# Fitting a minibinder to transcription factor E

The surface this minibinder covers on transcription factor E, from *Methanocaldococcus jannaschii*, has three parts. A helix and loop near the target's N-terminus present a phenylalanine among acidic side chains. Beside them, several helices meet in a largely hydrophobic patch, and off to one side lies a region of short strands and loops.

The target sequence: MLNDPLVQEVLFNIFEGDEKGFEVIDVLLEKGETTEEEIAKELGVKLNVVRKLLYKLYDARLVDYKRWKDEDTNWYSYTWLPTLEKLPYVVKKKINELIKDLEKKLEFEKNNMFFFCPNCNVRFTFEEAMDYGFSCPGCGNMLQEFDNSELIKDLEEQIKFLKEELKNNPFLK

The starting binder, 79 residues long: NKIRKELAILKKRYRKLYEMSKKYGLSNDANVTLFYLFVKLLYAIEEGDEEAAEELIKKISKYLDEFMSSFKFEIRRRK

Predicted complex (target, then binder):
Amino acid sequence: MLNDPLVQEVLFNIFEGDEKGFEVIDVLLEKGETTEEEIAKELGVKLNVVRKLLYKLYDARLVDYKRWKDEDTNWYSYTWLPTLEKLPYVVKKKINELIKDLEKKLEFEKNNMFFFCPNCNVRFTFEEAMDYGFSCPGCGNMLQEFDNSELIKDLEEQIKFLKEELKNNPFLK
Amino acid sequence: NKIRKELAILKKRYRKLYEMSKKYGLSNDANVTLFYLFVKLLYAIEEGDEEAAEELIKKISKYLDEFMSSFKFEIRRRK
């Protein structure tokens, strides 16, 4: 379930590339409910690293917290718990967002002409290239017309793949 | 194993790209293509298709290089 490639990549993006997020999830699943201090101790990382990851998981609706009042101090204590039953919904939502982004990018690619600098390996729209007088702002070399037909085919292929994942991936049903 | 080690290296590079994009407020259009490619790579690894995995590793590395170059160029241009 958590090993599904689609799920793994969605979680990686939720963590903004911080793979410690997977370790935080593992501790939560092992313990069921625990404190940020216990997670930080278990993983040997600073408390603020754990807090940032828990907040990202909370914002994604993959963890929740319980508040408990300490009778000795009258201060609130917090424990965190996984709410991974929402994971199929979260993944579906992310995949739909990615499809929308790809369709927008595909439309942009189809409706524009592009130029590039082979020296800097950077691409410009026709309008940007015109603003630079068709000279690369980084190196001064003349910009060349860029054929984006292969990119368009790649985008169409990516959209098709993600739509098929939404339809056919057992985890999302 | 070799493919798993290469995946880990690519993920560290992806994190760097993510951090750079966020730090400088740069467009992150590469994230969708990289998402797609990483999912396909993970499927290839799961299926034991080493040839497909190696081809995807090369594709991902190329995209990471291209986006890193684009970010560095954009940062210099802003100065």

The binder's first helix lies against target Phe12 and the loop from Glu16 to Asp18. Its second helix crosses target Leu6, Leu98 and Phe161, and its third reaches target Val122 and Pro137. All structures and outcomes here are computed, and none has been checked by experiment.

Each variant adds binder mutations to the parent sequence, meaning the best design so far, and is compared with it. Mutations carry forward only when a variant replaces that parent.

## The acidic edge and its surroundings

What happens on changing Arg15 to Asn and Arg77 to Ile? The pair is predicted to be slightly deleterious. In the first helix, Asn15 gains a hydrogen bond to the backbone of target Gly17 and touches Phe12, but lacks the charge for arginine's salt bridge with Asp18. In the third helix, Ile77 trades a hydrogen bond to target Tyr132 for contact with Pro137. Either lost polar interaction could account for the small cost.

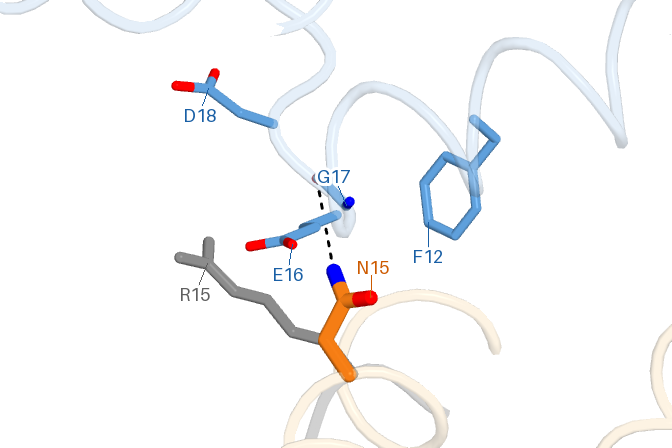
Arg15 to Asn, with the old side chain in gray, the new one in orange and target Phe12, Glu16, Gly17 and Asp18 in blue. Only one of the repeated predictions is pictured each time, with dashes for its possible hydrogen bonds; the text follows the consensus of the predictions, so the two can differ.

How about Lys11 to Arg with Tyr18 to Phe? This variant is predicted to boost binding and becomes the parent sequence. Arg11 keeps the salt bridge to target Glu9 and the contact with Phe12, while also reaching target Glu19. Where Tyr18 rested only on target Glu16, Phe18 spreads across Phe12, Asn13, Glu16 and Gly17. Broader packing by the first helix plausibly helps, though neither mutation can be credited alone.

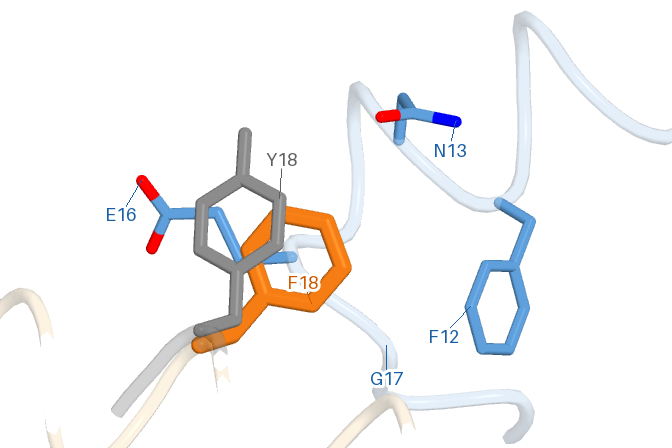
Tyr18 to Phe beside target Phe12, Asn13, Glu16 and Gly17.

What comes of Arg15 to Tyr, Ser69 to Gln and Arg77 to Met? The combination is computed to be unfavorable. Tyr15 lies against the target loop but gives up the Asp18 salt bridge, and binder Tyr14 and Phe18 both lose touch with target Phe12. These losses apparently outweigh gains in the third helix, where Gln69 bonds to the backbone of target Cys120 and Met77 meets Pro137 and Gly138.

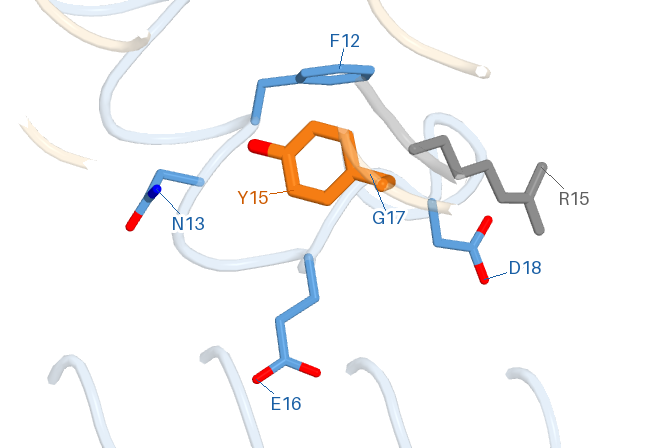
Arg15 to Tyr near target Phe12, Glu16, Gly17 and Asp18.

How does the binder respond to Lys40 to Arg and Arg78 to Gln? The change is predicted to be neutral. In the second helix, Arg40 stays on target Phe161 and adds a salt bridge to Glu157, while position 78 makes no lasting contact either way. The new charge pair may do little more than repay the cost of shedding water.

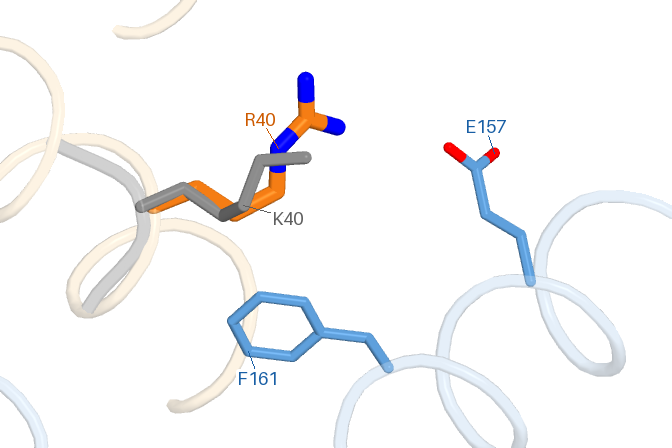
Lys40 to Arg with target Glu157 and Phe161.

And Phe18 to Gly with Asn31 to His? The result is a poorer predicted binder. Glycine has no side chain to replace the ring's packing on target Phe12, Asn13, Glu16 and Gly17, and it also tends to destabilize helices. Binder Asn31 only grazed target Asn13 and His31 finds no stable partner, so position 18 is the likelier cause.

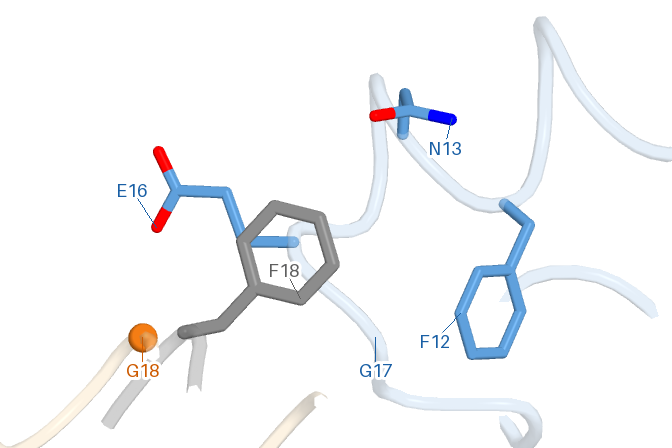
Phe18 to Gly opposite target Phe12, Asn13, Glu16 and Gly17.

What if Tyr14 to Gln accompanies Arg15 to Tyr? Together they are predicted to diminish binding. Gln14 still touches target Phe12, and Tyr15 still covers Gly17 and Asp18. However, the salt bridge to Asp18 disappears, as does the one from binder Lys22 to target Glu16. Covering this acidic loop seems a poor substitute for pairing with its charges.

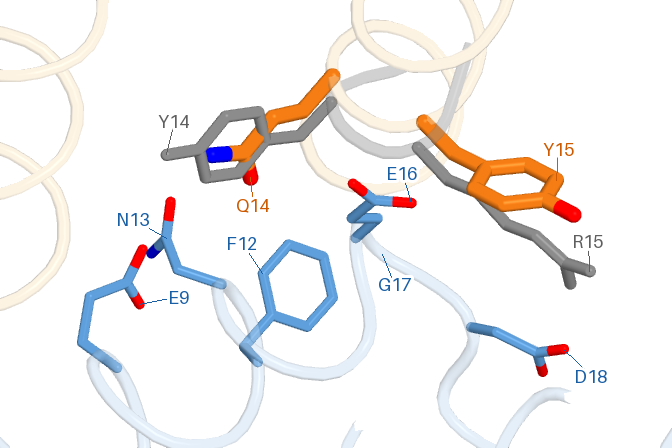
Arg15 to Tyr and Tyr14 to Gln near target Phe12, Gly17 and Asp18.

## The hydrophobic patch and neighboring Phe12

Where do Arg15 to His and Phe35 to His lead? They are predicted to be deleterious. Phe35, in the second helix, nestles among target Leu6, Glu9, Val10, Ile95 and Leu98. The more polar His35 leaves the aliphatic residues and hydrogen-bonds to Glu9 and Asn13, while His15 loses the salt bridge to target Asp18. Lost hydrophobic burial and lost charge pairing may both contribute.

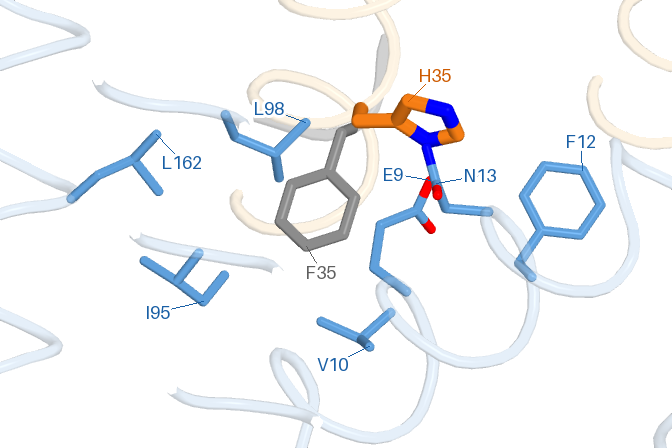
Phe35 to His among target Glu9, Val10, Asn13, Ile95 and Leu98.

What is the effect of Ser21 to Gln, Val32 to Met and Glu46 to Gln? The trio is predicted to be slightly beneficial, and all three join the parent sequence. The longer Met32 retains valine's contacts with target Leu98 and Leu102 and extends to Asp101 and Lys105. Gln46 bonds to the backbone of target Asn3 and rests on Pro5, both of which glutamate merely brushed. Position 21 remains out of contact, so the gain probably comes from the second helix.

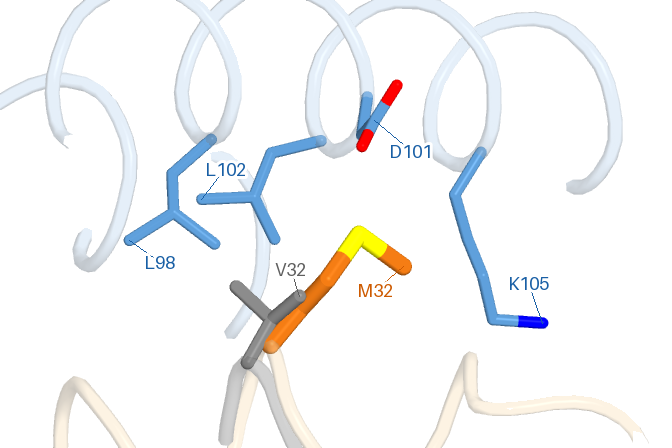
Val32 to Met against target Leu98, Asp101, Leu102 and Lys105.

How do Tyr14 to Gln and Phe18 to Met fare? Predicted binding is essentially unchanged. Gln14 maintains contact with target Phe12, and Met18 holds on to Glu16 and Gly17 while releasing Phe12 and Asn13. A flexible hydrophobic side chain appears able to stand in for the ring at position 18.

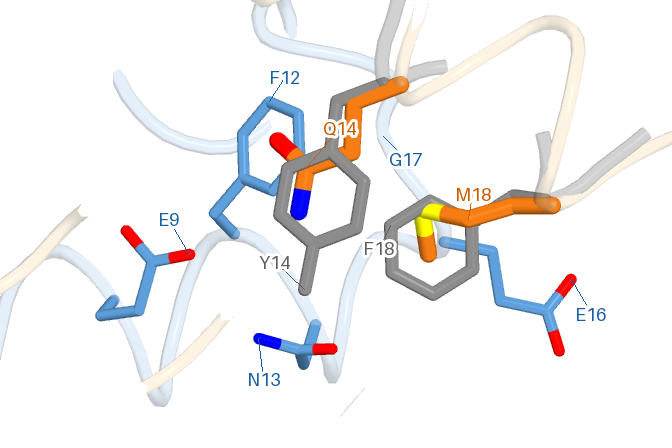
Phe18 to Met and Tyr14 to Gln beside target Phe12, Glu16 and Gly17.

What about combining Arg15 to Thr, Phe18 to Ala and Phe35 to His? This set is computed to be unfavorable. Thr15 forfeits the salt bridge to target Asp18, and Ala18 is too short to stay in contact. His35 again bonds to target Glu9 while abandoning Leu6, Val10, Ile95 and Leu98. With so much changing at once, the cost cannot be apportioned.

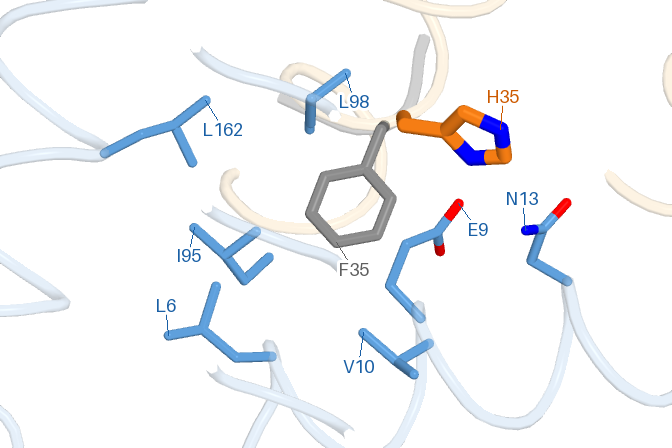
Phe35 to His with target Leu6, Glu9, Asn13, Ile95 and Leu98.

What follows from Tyr14 to Arg, Phe18 to Met and Lys40 to Arg? The variant is predicted to be neutral. Arg14 forms a salt bridge with target Glu9, Arg40 forms one with Glu157, and Met18 covers Asn13, Glu16 and Gly17. Meanwhile, binder Arg11 switches its bridge from target Glu9 to Glu19, and binder Thr33 lets go of target Gln158. The gains and losses may simply cancel.

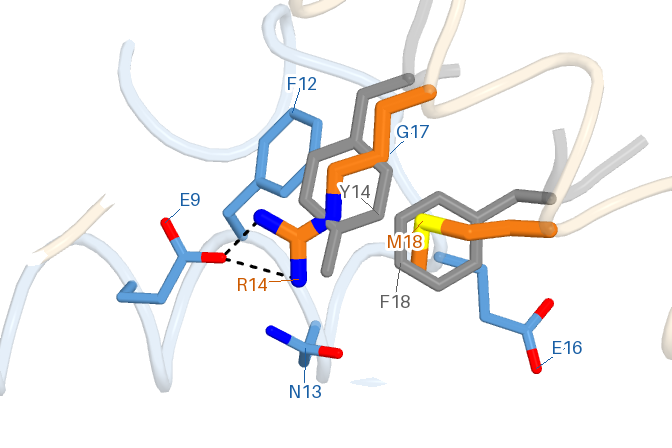
Phe18 to Met and Tyr14 to Arg near target Glu9, Phe12 and Glu16.

How does a variant with Tyr14 to Gln, Phe18 to Arg and Ser70 to Ile compare? It is a poorer predicted binder. Arg18 replaces the ring's broad packing with a hydrogen bond to target Asn13, and binder Arg15 no longer lies snugly on target Gly17 and Asp18. Gln14 and Ile70 only skim the target. Since Gln14 was tolerated alongside Met18, the result suggests that length without hydrophobic character is not enough at position 18.

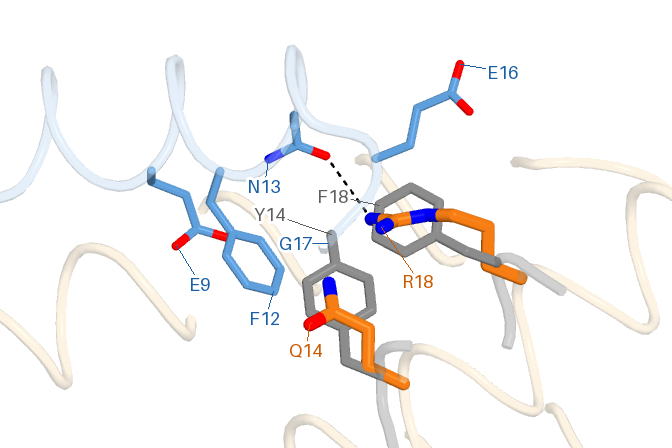
Phe18 to Arg and Tyr14 to Gln facing target Glu9, Phe12 and Asn13.

What happens with Phe18 to Tyr and Tyr43 to Val? The pair is predicted to be neutral. This time Tyr18 covers the same target residues as phenylalanine and adds a hydrogen bond to Asn13, so either ring seems to fit. In the second helix, Val43 keeps target Pro5 but loses Phe161 and the hydrogen bonds to Glu165 and Asn169. Those contacts may be dispensable, or their loss may be offset at position 18.

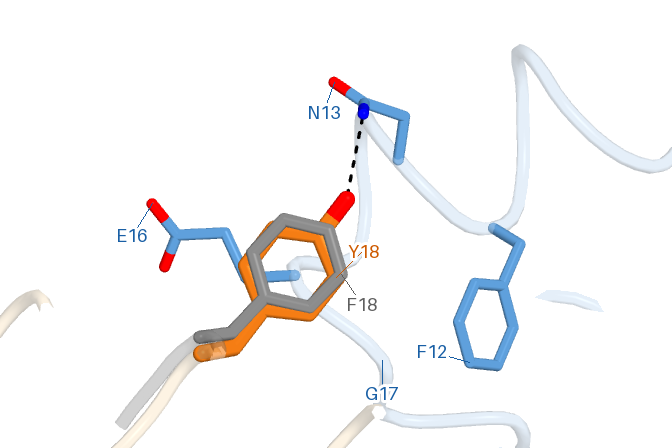
Phe18 to Tyr alongside target Phe12, Asn13, Glu16 and Gly17.

And Phe35 to Leu with Glu66 to Leu? These mutations are predicted to diminish binding. Leu35 still meets target Glu9 and Leu98 but falls short of Leu6, Val10 and Ile95. Position 66 hardly touches target Asn121 before or after. The likely reading is that the patch needs a side chain large enough to fill it, as well as a nonpolar one.

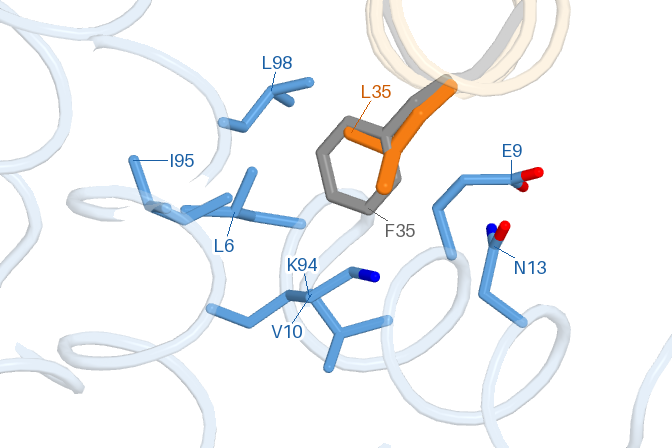
Phe35 to Leu among target Leu6, Glu9, Val10, Ile95 and Leu98.

## The flanks around target Glu16 and Cys120

What do Arg11 to Lys, Glu47 to Asn and Ser69 to Gln do? Their combined effect is predicted to be neutral. Lys11 loses contact with target Glu19 but preserves the Glu9 salt bridge and the packing on Phe12, suggesting that either basic residue serves. Gln69 reaches the backbone of target Cys120 with a hydrogen bond, and position 47 stays clear of the target.

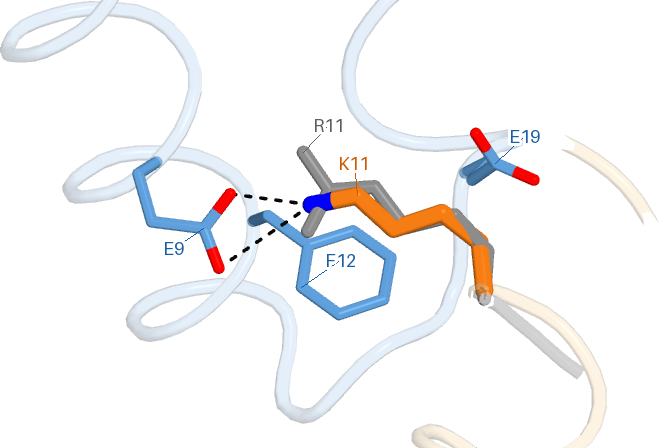
Arg11 to Lys with target Glu9, Phe12 and Glu19.

How do Phe18 to Ser, Phe38 to Arg and Ser69 to Met work out? They are computed to be unfavorable. Arg38 adds a salt bridge to target Glu9, which the ring only leaned on, although binder Arg11 loses its own bridge there. Met69 settles against target Cys120 and Asn121. Neither addition seems to make up for the small, polar Ser18, which scarcely reaches target Glu16.

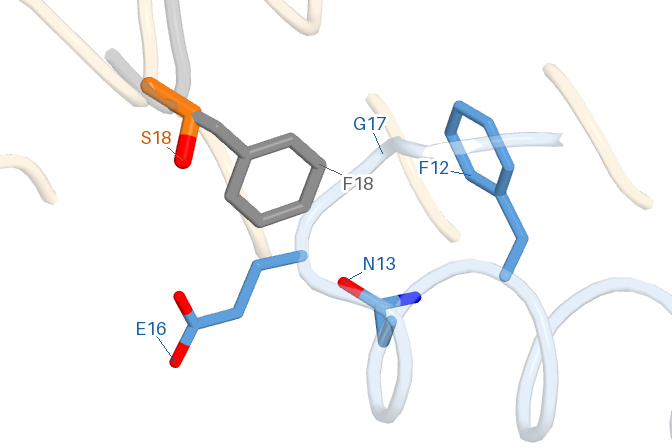
Phe18 to Ser opposite target Phe12, Asn13, Glu16 and Gly17.

What results from Phe18 to Asn and Lys22 to Asn? This variant is predicted to be deleterious. Neither asparagine holds on to the target, so the ring's packing and the lysine's salt bridge to target Glu16 both vanish. Binder Arg15 also loses its packing on target Gly17 and Asp18, consistent with a looser fit along the first helix.

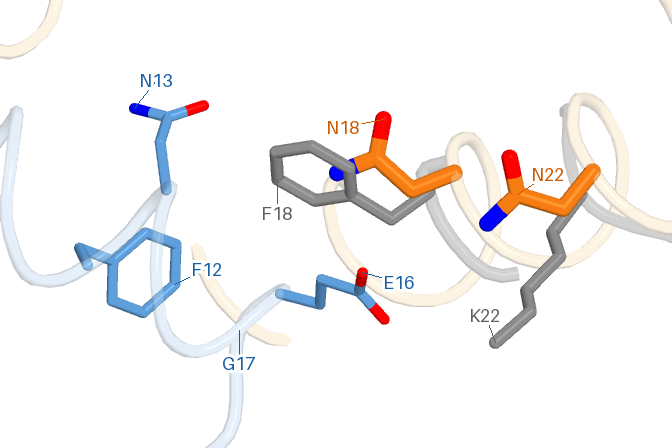
Phe18 to Asn and Lys22 to Asn near target Phe12, Asn13, Glu16 and Gly17.

What if Phe18 to Met is paired with Ser70 to Ile? Predicted binding stays about level. Met18 lies on target Phe12, Asn13 and Glu16, while Ile70 makes only glancing contact with Asn121 and Val122. Both Ile70 and Gln14 have now been tolerated, which points more firmly to Arg18 as the problem in the variant that contained all three.

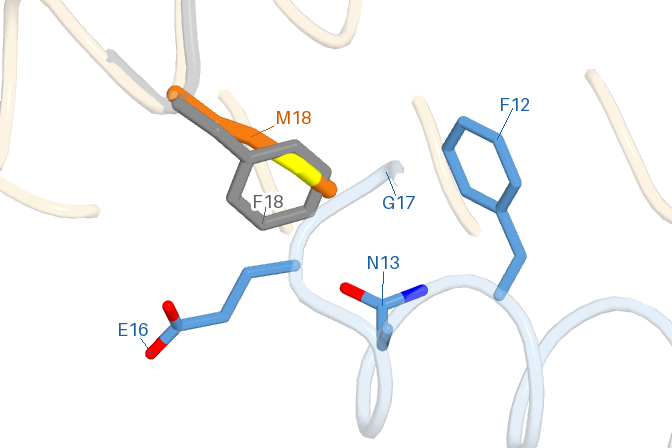
Phe18 to Met beside target Phe12, Asn13, Glu16 and Gly17.

How about Phe67 to Thr with Ser69 to Gln? The variant is a slightly better predicted binder, and both mutations are kept. Where Ser69 had no stable partner, Gln69 hydrogen-bonds to target Asn121 and the backbone of Cys120. Binder Asp29 also gains a salt bridge to target Lys105. Thr67 does not engage the target, but it may matter indirectly, since earlier variants containing Gln69 brought no improvement.

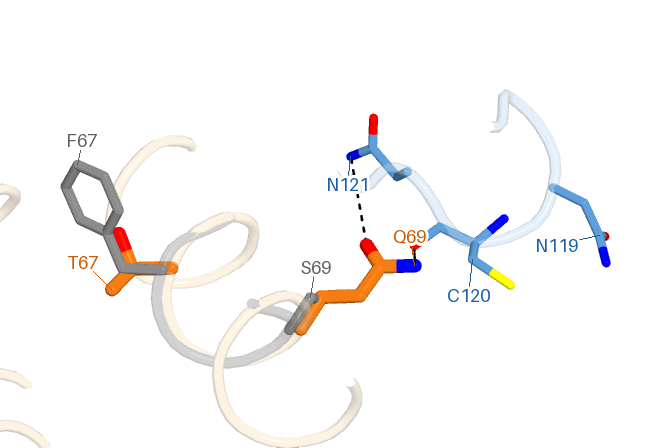
Ser69 to Gln and Phe67 to Thr with target Asn119, Cys120 and Asn121.

## The whole interface

The best design overall is: NKIRKELAILRKRYRKLFEMQKKYGLSNDANMTLFYLFVKLLYAIQEGDEEAAEELIKKISKYLDETMQSFKFEIRRRK

It carries Lys11 to Arg, Tyr18 to Phe, Ser21 to Gln, Val32 to Met, Glu46 to Gln, Phe67 to Thr and Ser69 to Gln. It is a far better predicted binder than the starting design, and its interface is modelled with confidence.

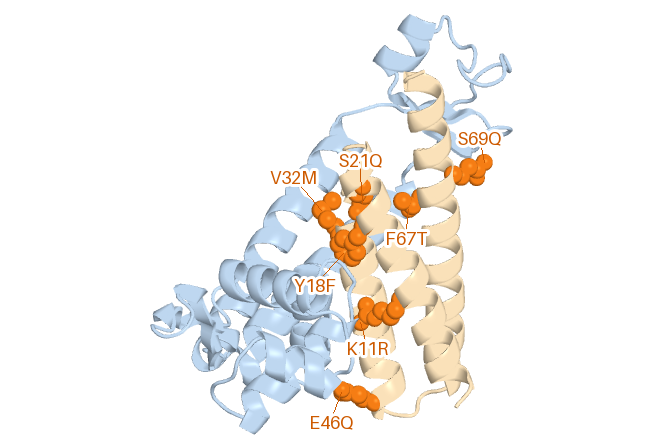
The whole final complex, with the target in pale blue, the binder in pale orange and side chains that differ from the start as orange spheres.

Because the mutations came in groups, preferences at single positions are inferences. At the center, the predictions favor phenylalanine at binder position 35, filling the patch around target Leu6, Val10, Ile95 and Leu98. Methionine at 32 and glutamine at 46 extend the second helix's contacts. In the third helix, glutamine at 69 supplies hydrogen bonds near binder Phe73, which packs against target Val122, Phe124 and Pro137 but was never varied.

Along the first helix, the predictions favor a sizable, mostly nonpolar residue at 18, whether Phe, Tyr or Met. Around it belong positive charges: Arg or Lys at 11 for target Glu9, Arg at 15 for target Asp18, and probably Lys at 22 for target Glu16. Binder positions 14, 40 and 43 look more forgiving, and extra salt bridges bring no reliable predicted gain. The choices to avoid are small, strongly polar or charged residues at 18, histidine or leucine at 35, and loss of the positive charge at 15.